# Mutating a nanobody against a DUF721 domain-containing protein

The target, a DUF721 domain-containing protein from Actinomycetota: MNREPEKINPNNNSLGINFKNSKKIENYITNSHYKWAEDVVAGPVLGDTLVVYVDNSRVKKIVQLDEQNLLINIEKNTKISLKNIDIQISNLKQ

The starting nanobody: QVQLQESGGGLVQAGGSLRLSCAASGSTSNILVMGWYRQAPGKEREFVAGILRQGFTNYADSVKGRFTISRDNDTVYLQMNSLKPEDTAVYYCAALVPRRLSLYDGYQYWGQGTQVTVSS

Predicted complex (target, then binder):
């Protein structure tokens, strides 16, 4: 019934994902001095929400404690204003 | 594989409302974003609205305030109010499934489309 799926291409099939901003924020987090930075995967930016993937609830709580600081520092370092961080638990090695 | 099944399209007078539905089936647990595109004759497909599993949304500027996307598990709805002739298009449901949580790797699945026609 459905059309053949298409390989994701930032120029064609974004579903509202801002790939440019997603990459900037990924780079910021990867190079940041947050102790948890190596324990997460920065996901996409959809509108004013950043998705962050974590492996378990312990890491989720650690990132949650830094959420306001992270939003401020993202804006300071990338000029991207976000309102929310959506922290999702997922198997990062899938 | 993900399969998307759309419904709810039709003919409506300007100023009216329609509600589109899209049911996802198959391997749906890895869907990151579901949403809608539209394509008018002779134009490129354009983004309309997207929704994350947790309910966070984003809209194209042209539909903000008139359209509302919502999600109930693997079914997504588009409530279209204050419809204009310029909203006439085939509306396509889409689902984005990243590979291994990679931002730039994976597939976008498409429905077959449902026609929305808004008459003056």
């Amino acid at each position: 019934m459905n059309r053949e799926p298409e390989k994701i291409n930032p120029n064609n099939n974004s579903l509202g994902i801002n790939f440019k901003n997603s990459k900037k924020i990924e780079n910021y987090i990867t190079n940041s001095h947050y102790k948890w930075a190596e324990d997460v995967v920065a996901g996409p930016v959809l509108g004013d929400t950043l998705v962050v993937y974590v492996d378990n609830s312990r890491v989720k709580k650690i990132v949650q404690l830094d959420e306001q600081n992270l939003l401020i520092n993202i804006e300071k370092n990338t000029k991207i204003s976000l309102k929310n961080i959506d922290i999702q638990i997922s198997n990062l090695k899938q | 594989q993900v399969q998307l099944q759309e419904s709810g399209g039709g003919l409506v007078q300007a100023g009216g409302s329609l509600r589109l539905s899209c049911a996802a089936s198959g391997s749906t647990s890895n869907i990151l974003v579901m949403g809608w595109y539209r394509q008018a004759p002779g134009k490129e497909r354009e983004f309309v609205a997207g929704i994350l599993r947790q309910g966070f949304t984003n809209y194209a500027d042209s539909v903000k305030g008139r359209f509302t996307i919502s999600r109930d598990n693997d079914t997504v709805y588009l409530q279209m109010n204050s419809l204009k002739p310029e909203d006439t298009a085939v509306y396509y449901c889409a689902a984005l499934v990243p590979r291994r949580l990679s931002l730039y790797d994976g597939y976008q699945y498409w429905g077959q489309g449902t026609q929305v026609t808004v008459s003056s």

The site has three parts. The target's N-terminal loop offers backbone hydrogen bonds at Glu6 and Ile8 and a hydrophobic side chain at Leu15. Its strands present Pro44, Leu46, Val51 and Tyr53 beside polar Asn84, Asp86 and Gln88, while its helical residues include Phe19, Ser22, Lys23 and Glu26. The nanobody engages the site with its framework and all three binding loops, CDR1 to CDR3.

All structures and outcomes here are computed predictions, untested by experiment. Numbering is sequential along each chain, and residues belong to the nanobody unless assigned to the target. Each mutant derives from the running best, initially the starting nanobody, and is compared with it.

## Mutant 1: phenylalanine 56 to asparagine, leucine 103 to proline

Phe56 in CDR2 rests on target Thr49, Asn84 and Asp86, and Leu103 in CDR3 on target Phe19, Gly43 and Pro44. Predicted binding is about the same. Asn56 hydrogen-bonds to target Asn84 and Pro103 retains target Phe19 and Pro44, so a polar contact may offset lost packing.

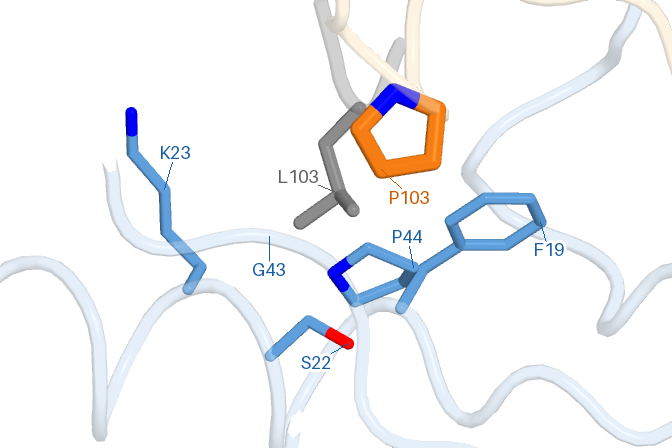
Leucine 103 (gray) to proline (orange), with target residues including Phe19, Gly43 and Pro44 in blue. In every panel, a dashed line is a polar contact in that particular model; the description keeps to bonds found in a majority of the models.

## Mutant 2: asparagine 58 to arginine, leucine 101 to arginine

Asn58 in CDR2 touches target Leu46 and Gly47; Leu101 in CDR3 touches target Tyr53. Predicted binding hardly changes. The arginines hydrogen-bond to the target backbone at Gly16 and Glu38 respectively, while Leu52 switches partners, suggesting an even exchange of contacts.

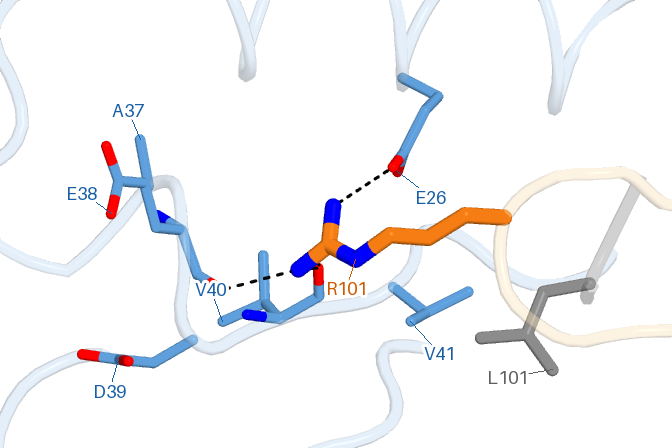
Leucine 101 to arginine near target Glu38 and Val41, with the old binder overlaid on the new pose.

## Mutant 3: leucine 101 to serine, tyrosine 107 to aspartate

Leu101 meets target Tyr53, and Tyr107 in CDR3 lies along target Pro5, Glu6 and Lys7. The mutant is predicted to bind about as well. Ser101 touches target Val41 and Asp107 keeps target Pro5, so the larger side chains seem dispensable here.

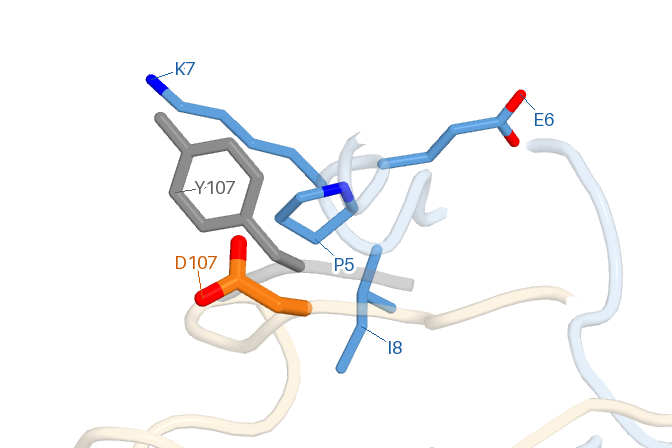
Tyrosine 107 to aspartate, with target Pro5 through Ile8.

## Mutant 4: proline 98 to serine, tyrosine 109 to phenylalanine

In CDR3, Pro98 grazes target Ile8 and Tyr109 rests on target Pro5. Predicted binding stays level. Ser98 has no stable partner, while Phe109 preserves the ring contact, which apparently needs no hydroxyl.

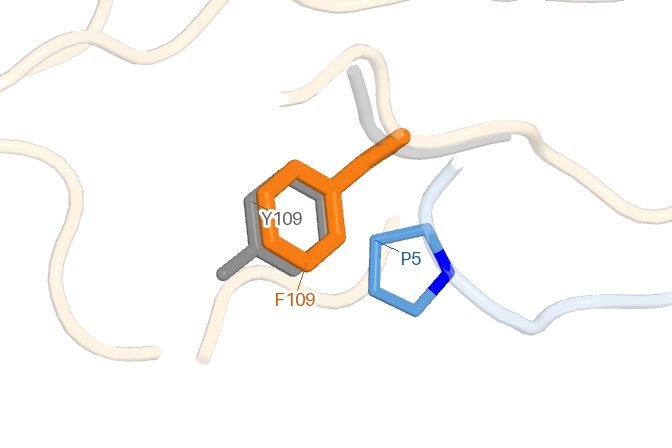
Tyrosine 109 to phenylalanine, with target Pro5.

## Mutant 5: leucine 32 to methionine, leucine 103 to glutamate

Leu32 in CDR1 touches target Pro44, and Leu103 covers target Phe19, Gly43 and Pro44. The pair leaves predicted binding essentially unchanged. Met32 keeps its contact, but Glu103 makes no lasting one, suggesting that this design depends little on position 103.

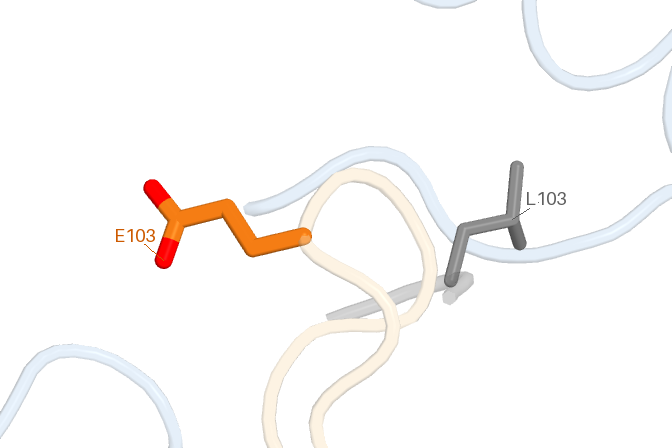
Leucine 103 to glutamate, with the old binder overlaid on the new pose.

## Mutant 6: leucine 32 to phenylalanine, valine 33 to glycine

Leu32 sits on target Pro44, and neighboring Val33 on target Leu15 and Ile17. Predicted binding is weaker. Phe32 adds target Tyr53, but Gly33 scarcely reaches target Leu15, and CDR2 contacts shift. Lost hydrophobic packing or the bulkier ring could be responsible.

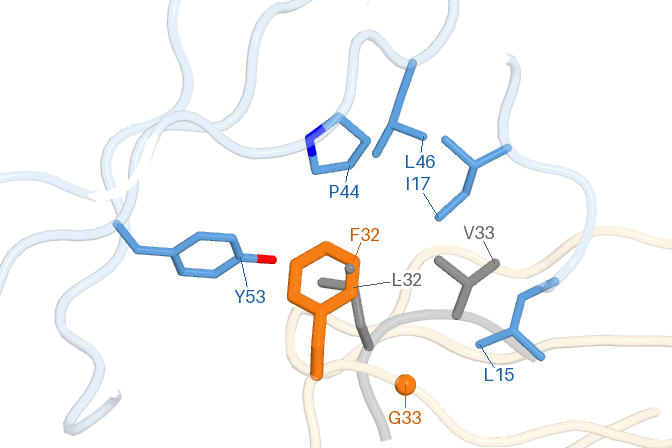
Leucine 32 to phenylalanine and valine 33 to glycine, with target Leu15, Ile17, Pro44 and Tyr53.

## Mutant 7: leucine 32 to phenylalanine, glycine 35 to lysine

Leu32 contacts target Pro44, while Gly35 in CDR1 lies just within reach of target Leu15. This mutant is predicted to bind far worse, and its pose is too uncertain to assign contacts. Since mutant 6 also carries Phe32 and suffers less, suspicion falls on a long, charged lysine beside a hydrophobic target residue.

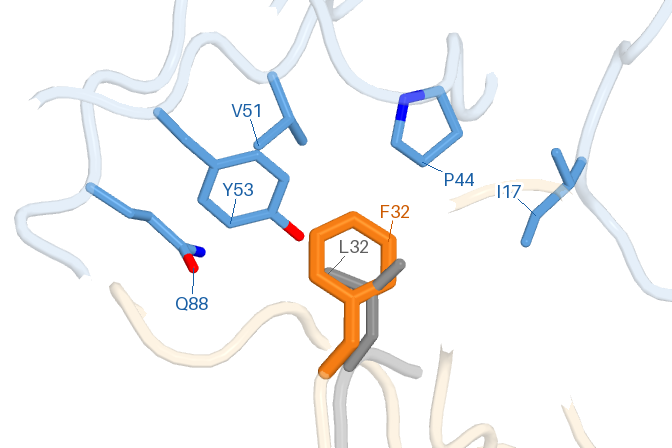
Leucine 32 to phenylalanine, with target Pro44, Val51 and Tyr53.

## Mutant 8: glycine 35 to asparagine, glycine 50 to arginine

Both glycines lightly touch target Leu15, and Gly50 in CDR2 also approaches target Leu46. Predicted binding is similar. The new side chains make only marginal contact. Val33 and Tyr37 lose target Leu15, perhaps balanced by new hydrogen bonds from Arg53 and Gln54 to target Gln88 and the target's Ile87 backbone.

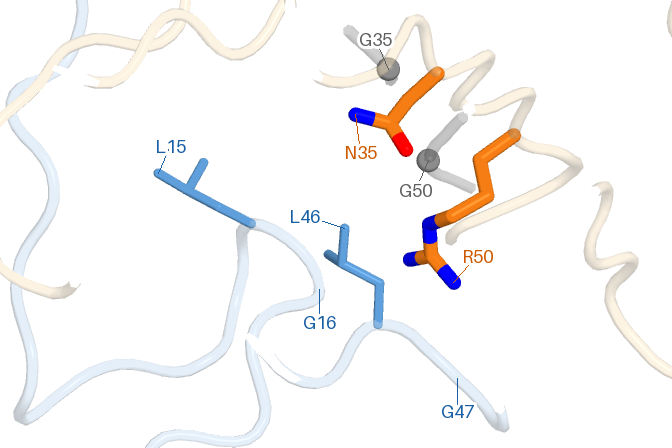
Glycine 35 to asparagine and glycine 50 to arginine, with target Leu15, Gly16, Leu46 and Gly47.

## Mutant 9: glutamine 54 to glycine, glutamine 108 to leucine

Gln54 in CDR2 lies against target Asp86. Gln108 in CDR3 touches target Leu15 and pairs its backbone with that of target Glu6. Predicted binding is stronger, and both mutations enter the running best.

The Gly54 backbone hydrogen-bonds to target Asp86, while Leu108 keeps the old contacts and adds target Asn13. Glycine may let the carboxylate approach the main chain, and leucine probably suits its nonpolar neighbor, but their contributions cannot be separated.

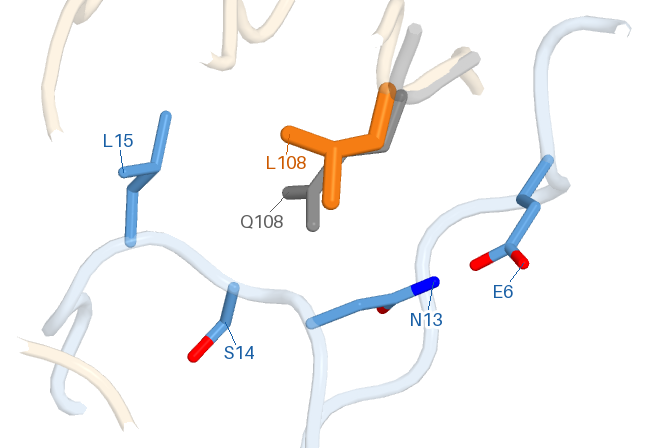
Glutamine 108 to leucine, with target Glu6, Asn13 and Leu15.

## Mutant 10: glycine 54 to proline, leucine 108 to asparagine

Gly54 bonds to target Asp86, and Leu108 lies against target Asn13 and Leu15. The mutant is predicted to bind worse. Pro54, lacking an amide hydrogen, loses the bond, and Asn108 trades its packing for a hydrogen bond to target Ser14. Either loss could explain the decline.

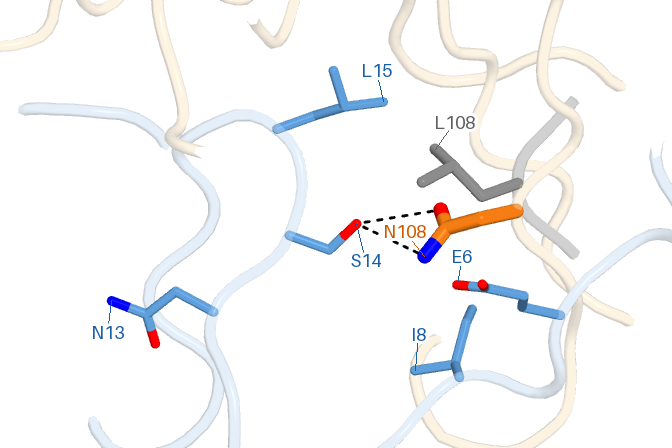
Leucine 108 to asparagine, with target Asn13, Ser14 and Leu15.

## Mutant 11: leucine 101 to serine, glycine 106 to phenylalanine

Leu101 now touches target Val41 and Tyr53; Gly106 in CDR3 shares a backbone hydrogen bond with target Ile8. Predicted binding weakens. Phe106 keeps that bond and reaches target Phe19, but Ser101 only brushes target Leu92. Losing the leucine may matter here, although mutant 3 tolerates it in another context.

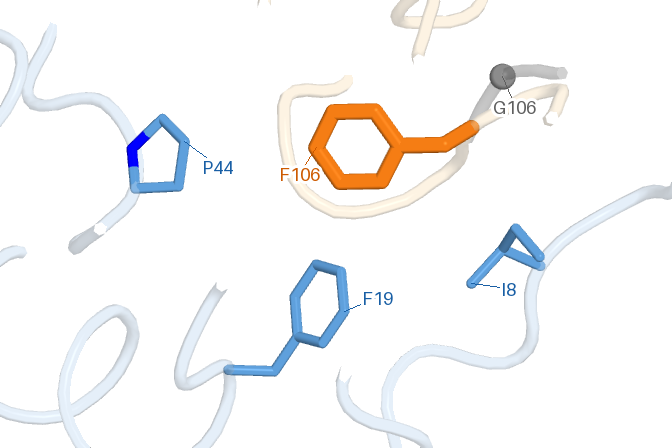
Glycine 106 to phenylalanine, with target Ile8, Phe19 and Pro44.

## Mutant 12: arginine 100 to glutamine, leucine 103 to serine

Arg100 in CDR3 skims target Gln94, and Leu103 contacts target Ser22, Gly43 and Pro44. Predicted binding holds steady. Neither replacement finds a stable partner, but Tyr104 gains target Ser22 and a hydrogen bond to target Glu26, possibly compensating.

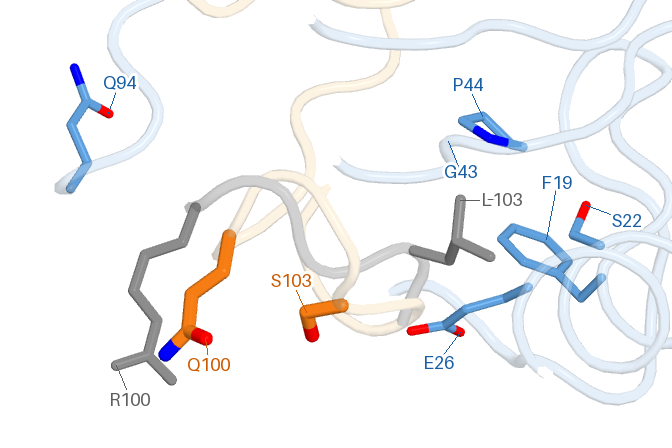
Arginine 100 to glutamine and leucine 103 to serine, with target Ser22, Glu26, Pro44 and Gln94.

## Mutant 13: glycine 106 to phenylalanine, tyrosine 107 to aspartate

Gly106 bonds to the backbone of target Ile8, and Tyr107 spans target Pro5 through Lys7. This mutant is predicted to bind better and becomes the running best.

Phe106 nestles among target Ile8, Phe19 and Pro44. Asp107 retains only target Pro5, and Asp105 loses its salt bridge to target Lys7. Added hydrophobic packing plausibly outweighs these losses, yet neither mutation brings a gain in its earlier pairing, so context appears important.

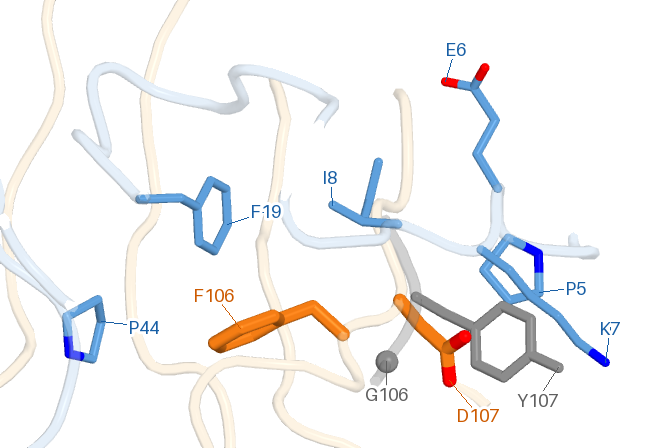
Glycine 106 to phenylalanine and tyrosine 107 to aspartate, with target Pro5 through Ile8, Phe19 and Pro44.

## Mutant 14: phenylalanine 56 to asparagine, arginine 100 to glycine

Phe56 covers target Thr49, Asn84 and Asp86, while Arg100 just reaches target Gln94. Predicted binding is weaker. Asn56 hydrogen-bonds to target Asn84 and Asp86, Gly100 has no steady partner, and Leu108 leaves target Leu15. The bonds may not repay the ring's removal, or glycine may loosen CDR3.

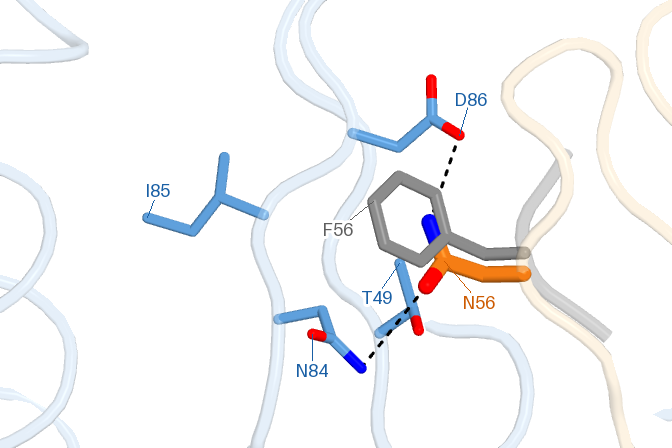
Phenylalanine 56 to asparagine, with target Thr49, Asn84 and Asp86.

## Mutant 15: methionine 34 to tryptophan, phenylalanine 106 to valine

Met34 in CDR1 grazes target Leu15; Phe106 touches target Ile8, Phe19 and Pro44. The result is weaker predicted binding. Trp34 gains nothing, and Val106 touches only target Ile8, without the backbone bond. Valine may be too short, or tryptophan too bulky for a position that usually faces the nanobody's core.

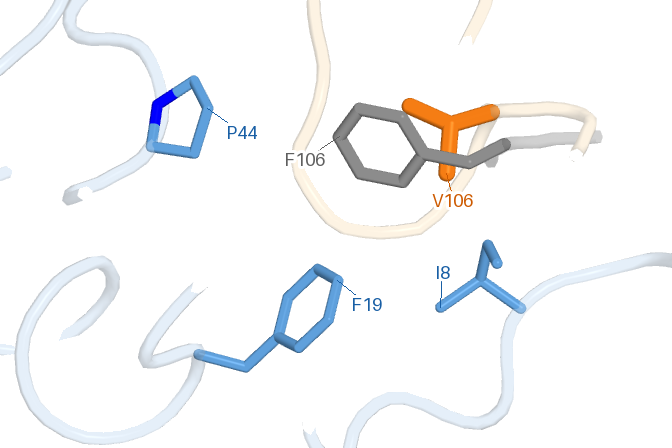
Phenylalanine 106 to valine, with target Ile8, Phe19 and Pro44.

## Mutant 16: arginine 53 to leucine, phenylalanine 106 to isoleucine

Arg53 in CDR2 hydrogen-bonds to target Gln88, and Phe106 bridges target Ile8, Phe19 and Pro44. Predicted binding is comparable. Leu53 still touches target Gln88, and Ile106 keeps only target Ile8, backbone bond included. The aromatic ring therefore seems replaceable.

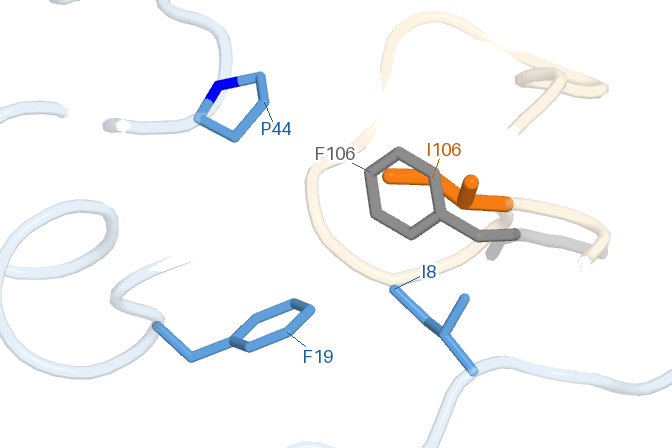
Phenylalanine 106 to isoleucine, with target Ile8, Phe19 and Pro44.

## Mutant 17: leucine 32 to isoleucine, aspartate 107 to tryptophan

Leu32 now contacts target Pro44, Val51 and Tyr53, and Asp107 contacts target Pro5. The mutant is predicted to bind worse. Trp107 adds target Glu6 and Lys7, but Ile32 loses target Val51 and Leu103 leaves the target helix. Branching at 32 or bulk at 107 may disturb the fit.

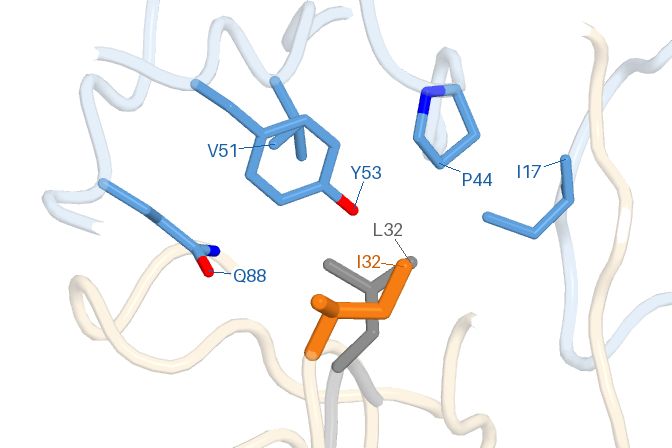
Leucine 32 to isoleucine, with target Pro44, Val51 and Tyr53.

## Mutant 18: valine 33 to threonine, phenylalanine 106 to leucine

Val33 lies against target Leu15 and Leu46, and Phe106 against target Ile8, Phe19 and Pro44. Predicted binding is stronger, and both mutations are carried forward.

Thr33, shaped much like valine, keeps the same partners. Leu106 touches only target Ile8 and loses the backbone bond, so local contacts do not explain the gain. The loop may settle more favorably, since Leu96 gains target Leu15 and Arg100 hydrogen-bonds to the backbone of target Gln94.

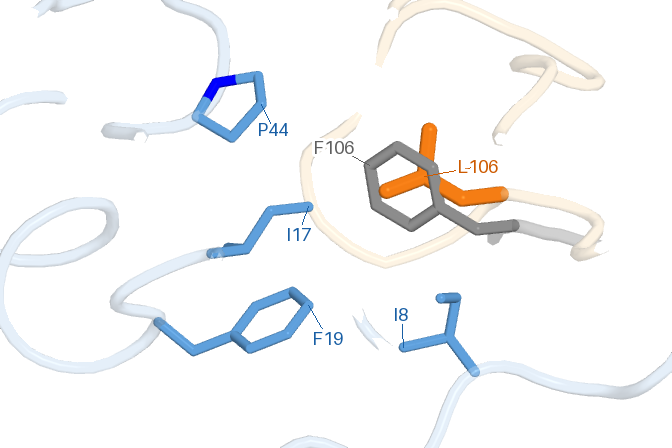
Phenylalanine 106 to leucine, with target Ile8, Ile17, Phe19 and Pro44.

## Mutant 19: phenylalanine 56 to asparagine, leucine 103 to proline

Phe56 rests on target Thr49, Asn84 and Asp86; Leu103 now spans target Ser22, Lys23, Glu26, Gly43 and Pro44. Predicted binding is weaker, although the same pair is neutral in mutant 1. Asn56 keeps its partners, but Pro103 retains only target Glu26 and Gly43, and Arg100 and Leu101 lose hydrogen bonds to the target's C-terminus. A more fully engaged CDR3 may tolerate proline less well.

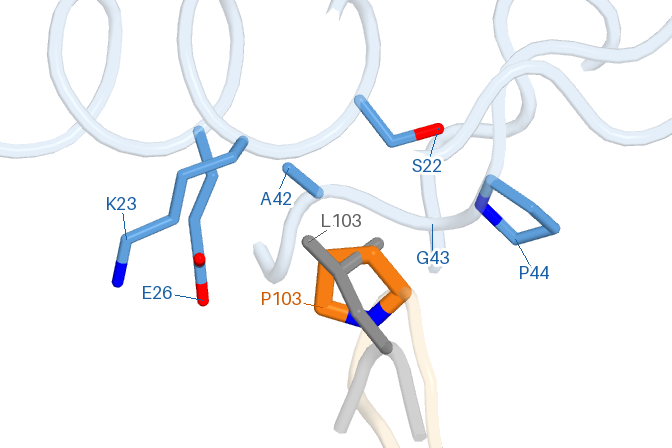
Leucine 103 to proline, with target Ser22, Lys23, Glu26, Gly43 and Pro44.

## The resulting design and the target's preferences

The overall best is mutant 18: QVQLQESGGGLVQAGGSLRLSCAASGSTSNILTMGWYRQAPGKEREFVAGILRGGFTNYADSVKGRFTISRDNDTVYLQMNSLKPEDTAVYYCAALVPRRLSLYDLDLYWGQGTQVTVSS

It carries valine 33 to threonine, glutamine 54 to glycine, glycine 106 to leucine, tyrosine 107 to aspartate and glutamine 108 to leucine. It is predicted to bind far better than the starting nanobody, with a confidently modelled interface.

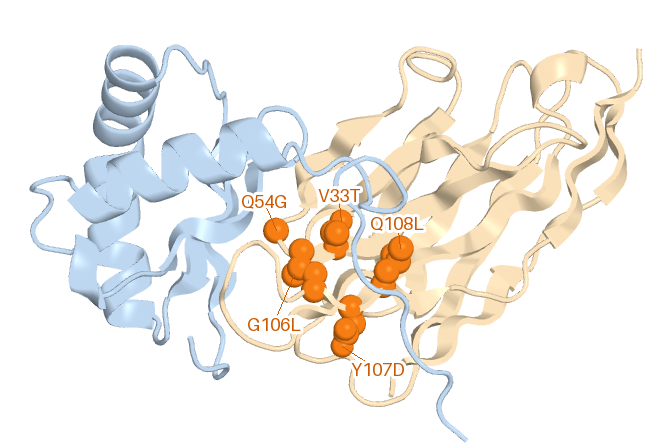
The final complex, with the target pale blue, the binder pale orange and the mutated side chains as orange spheres.

The predictions favor hydrophobic cover for the target's N-terminal loop. Thr33, Tyr37, Phe47, Ala94 and Leu96 surround target Leu15, and a sizeable nonpolar residue at 106 meets target Ile8. Leucine suits position 108, whose backbone pairs with target Glu6, while aspartate suffices at 107.

Along the target's strands, they favor leucines at 32, 52 and 101, phenylalanine at 56, and a glycine at 54 that offers its backbone to target Asp86. Position 103 is permissive in earlier designs, but leucine is the safer choice in the final one.

They argue against lysine at 35 above all, and against glycine at 33, tryptophan at 34, proline at 54, and phenylalanine or isoleucine at 32. Because every mutant changes a pair of residues, each preference remains an inference that may depend on its neighbors.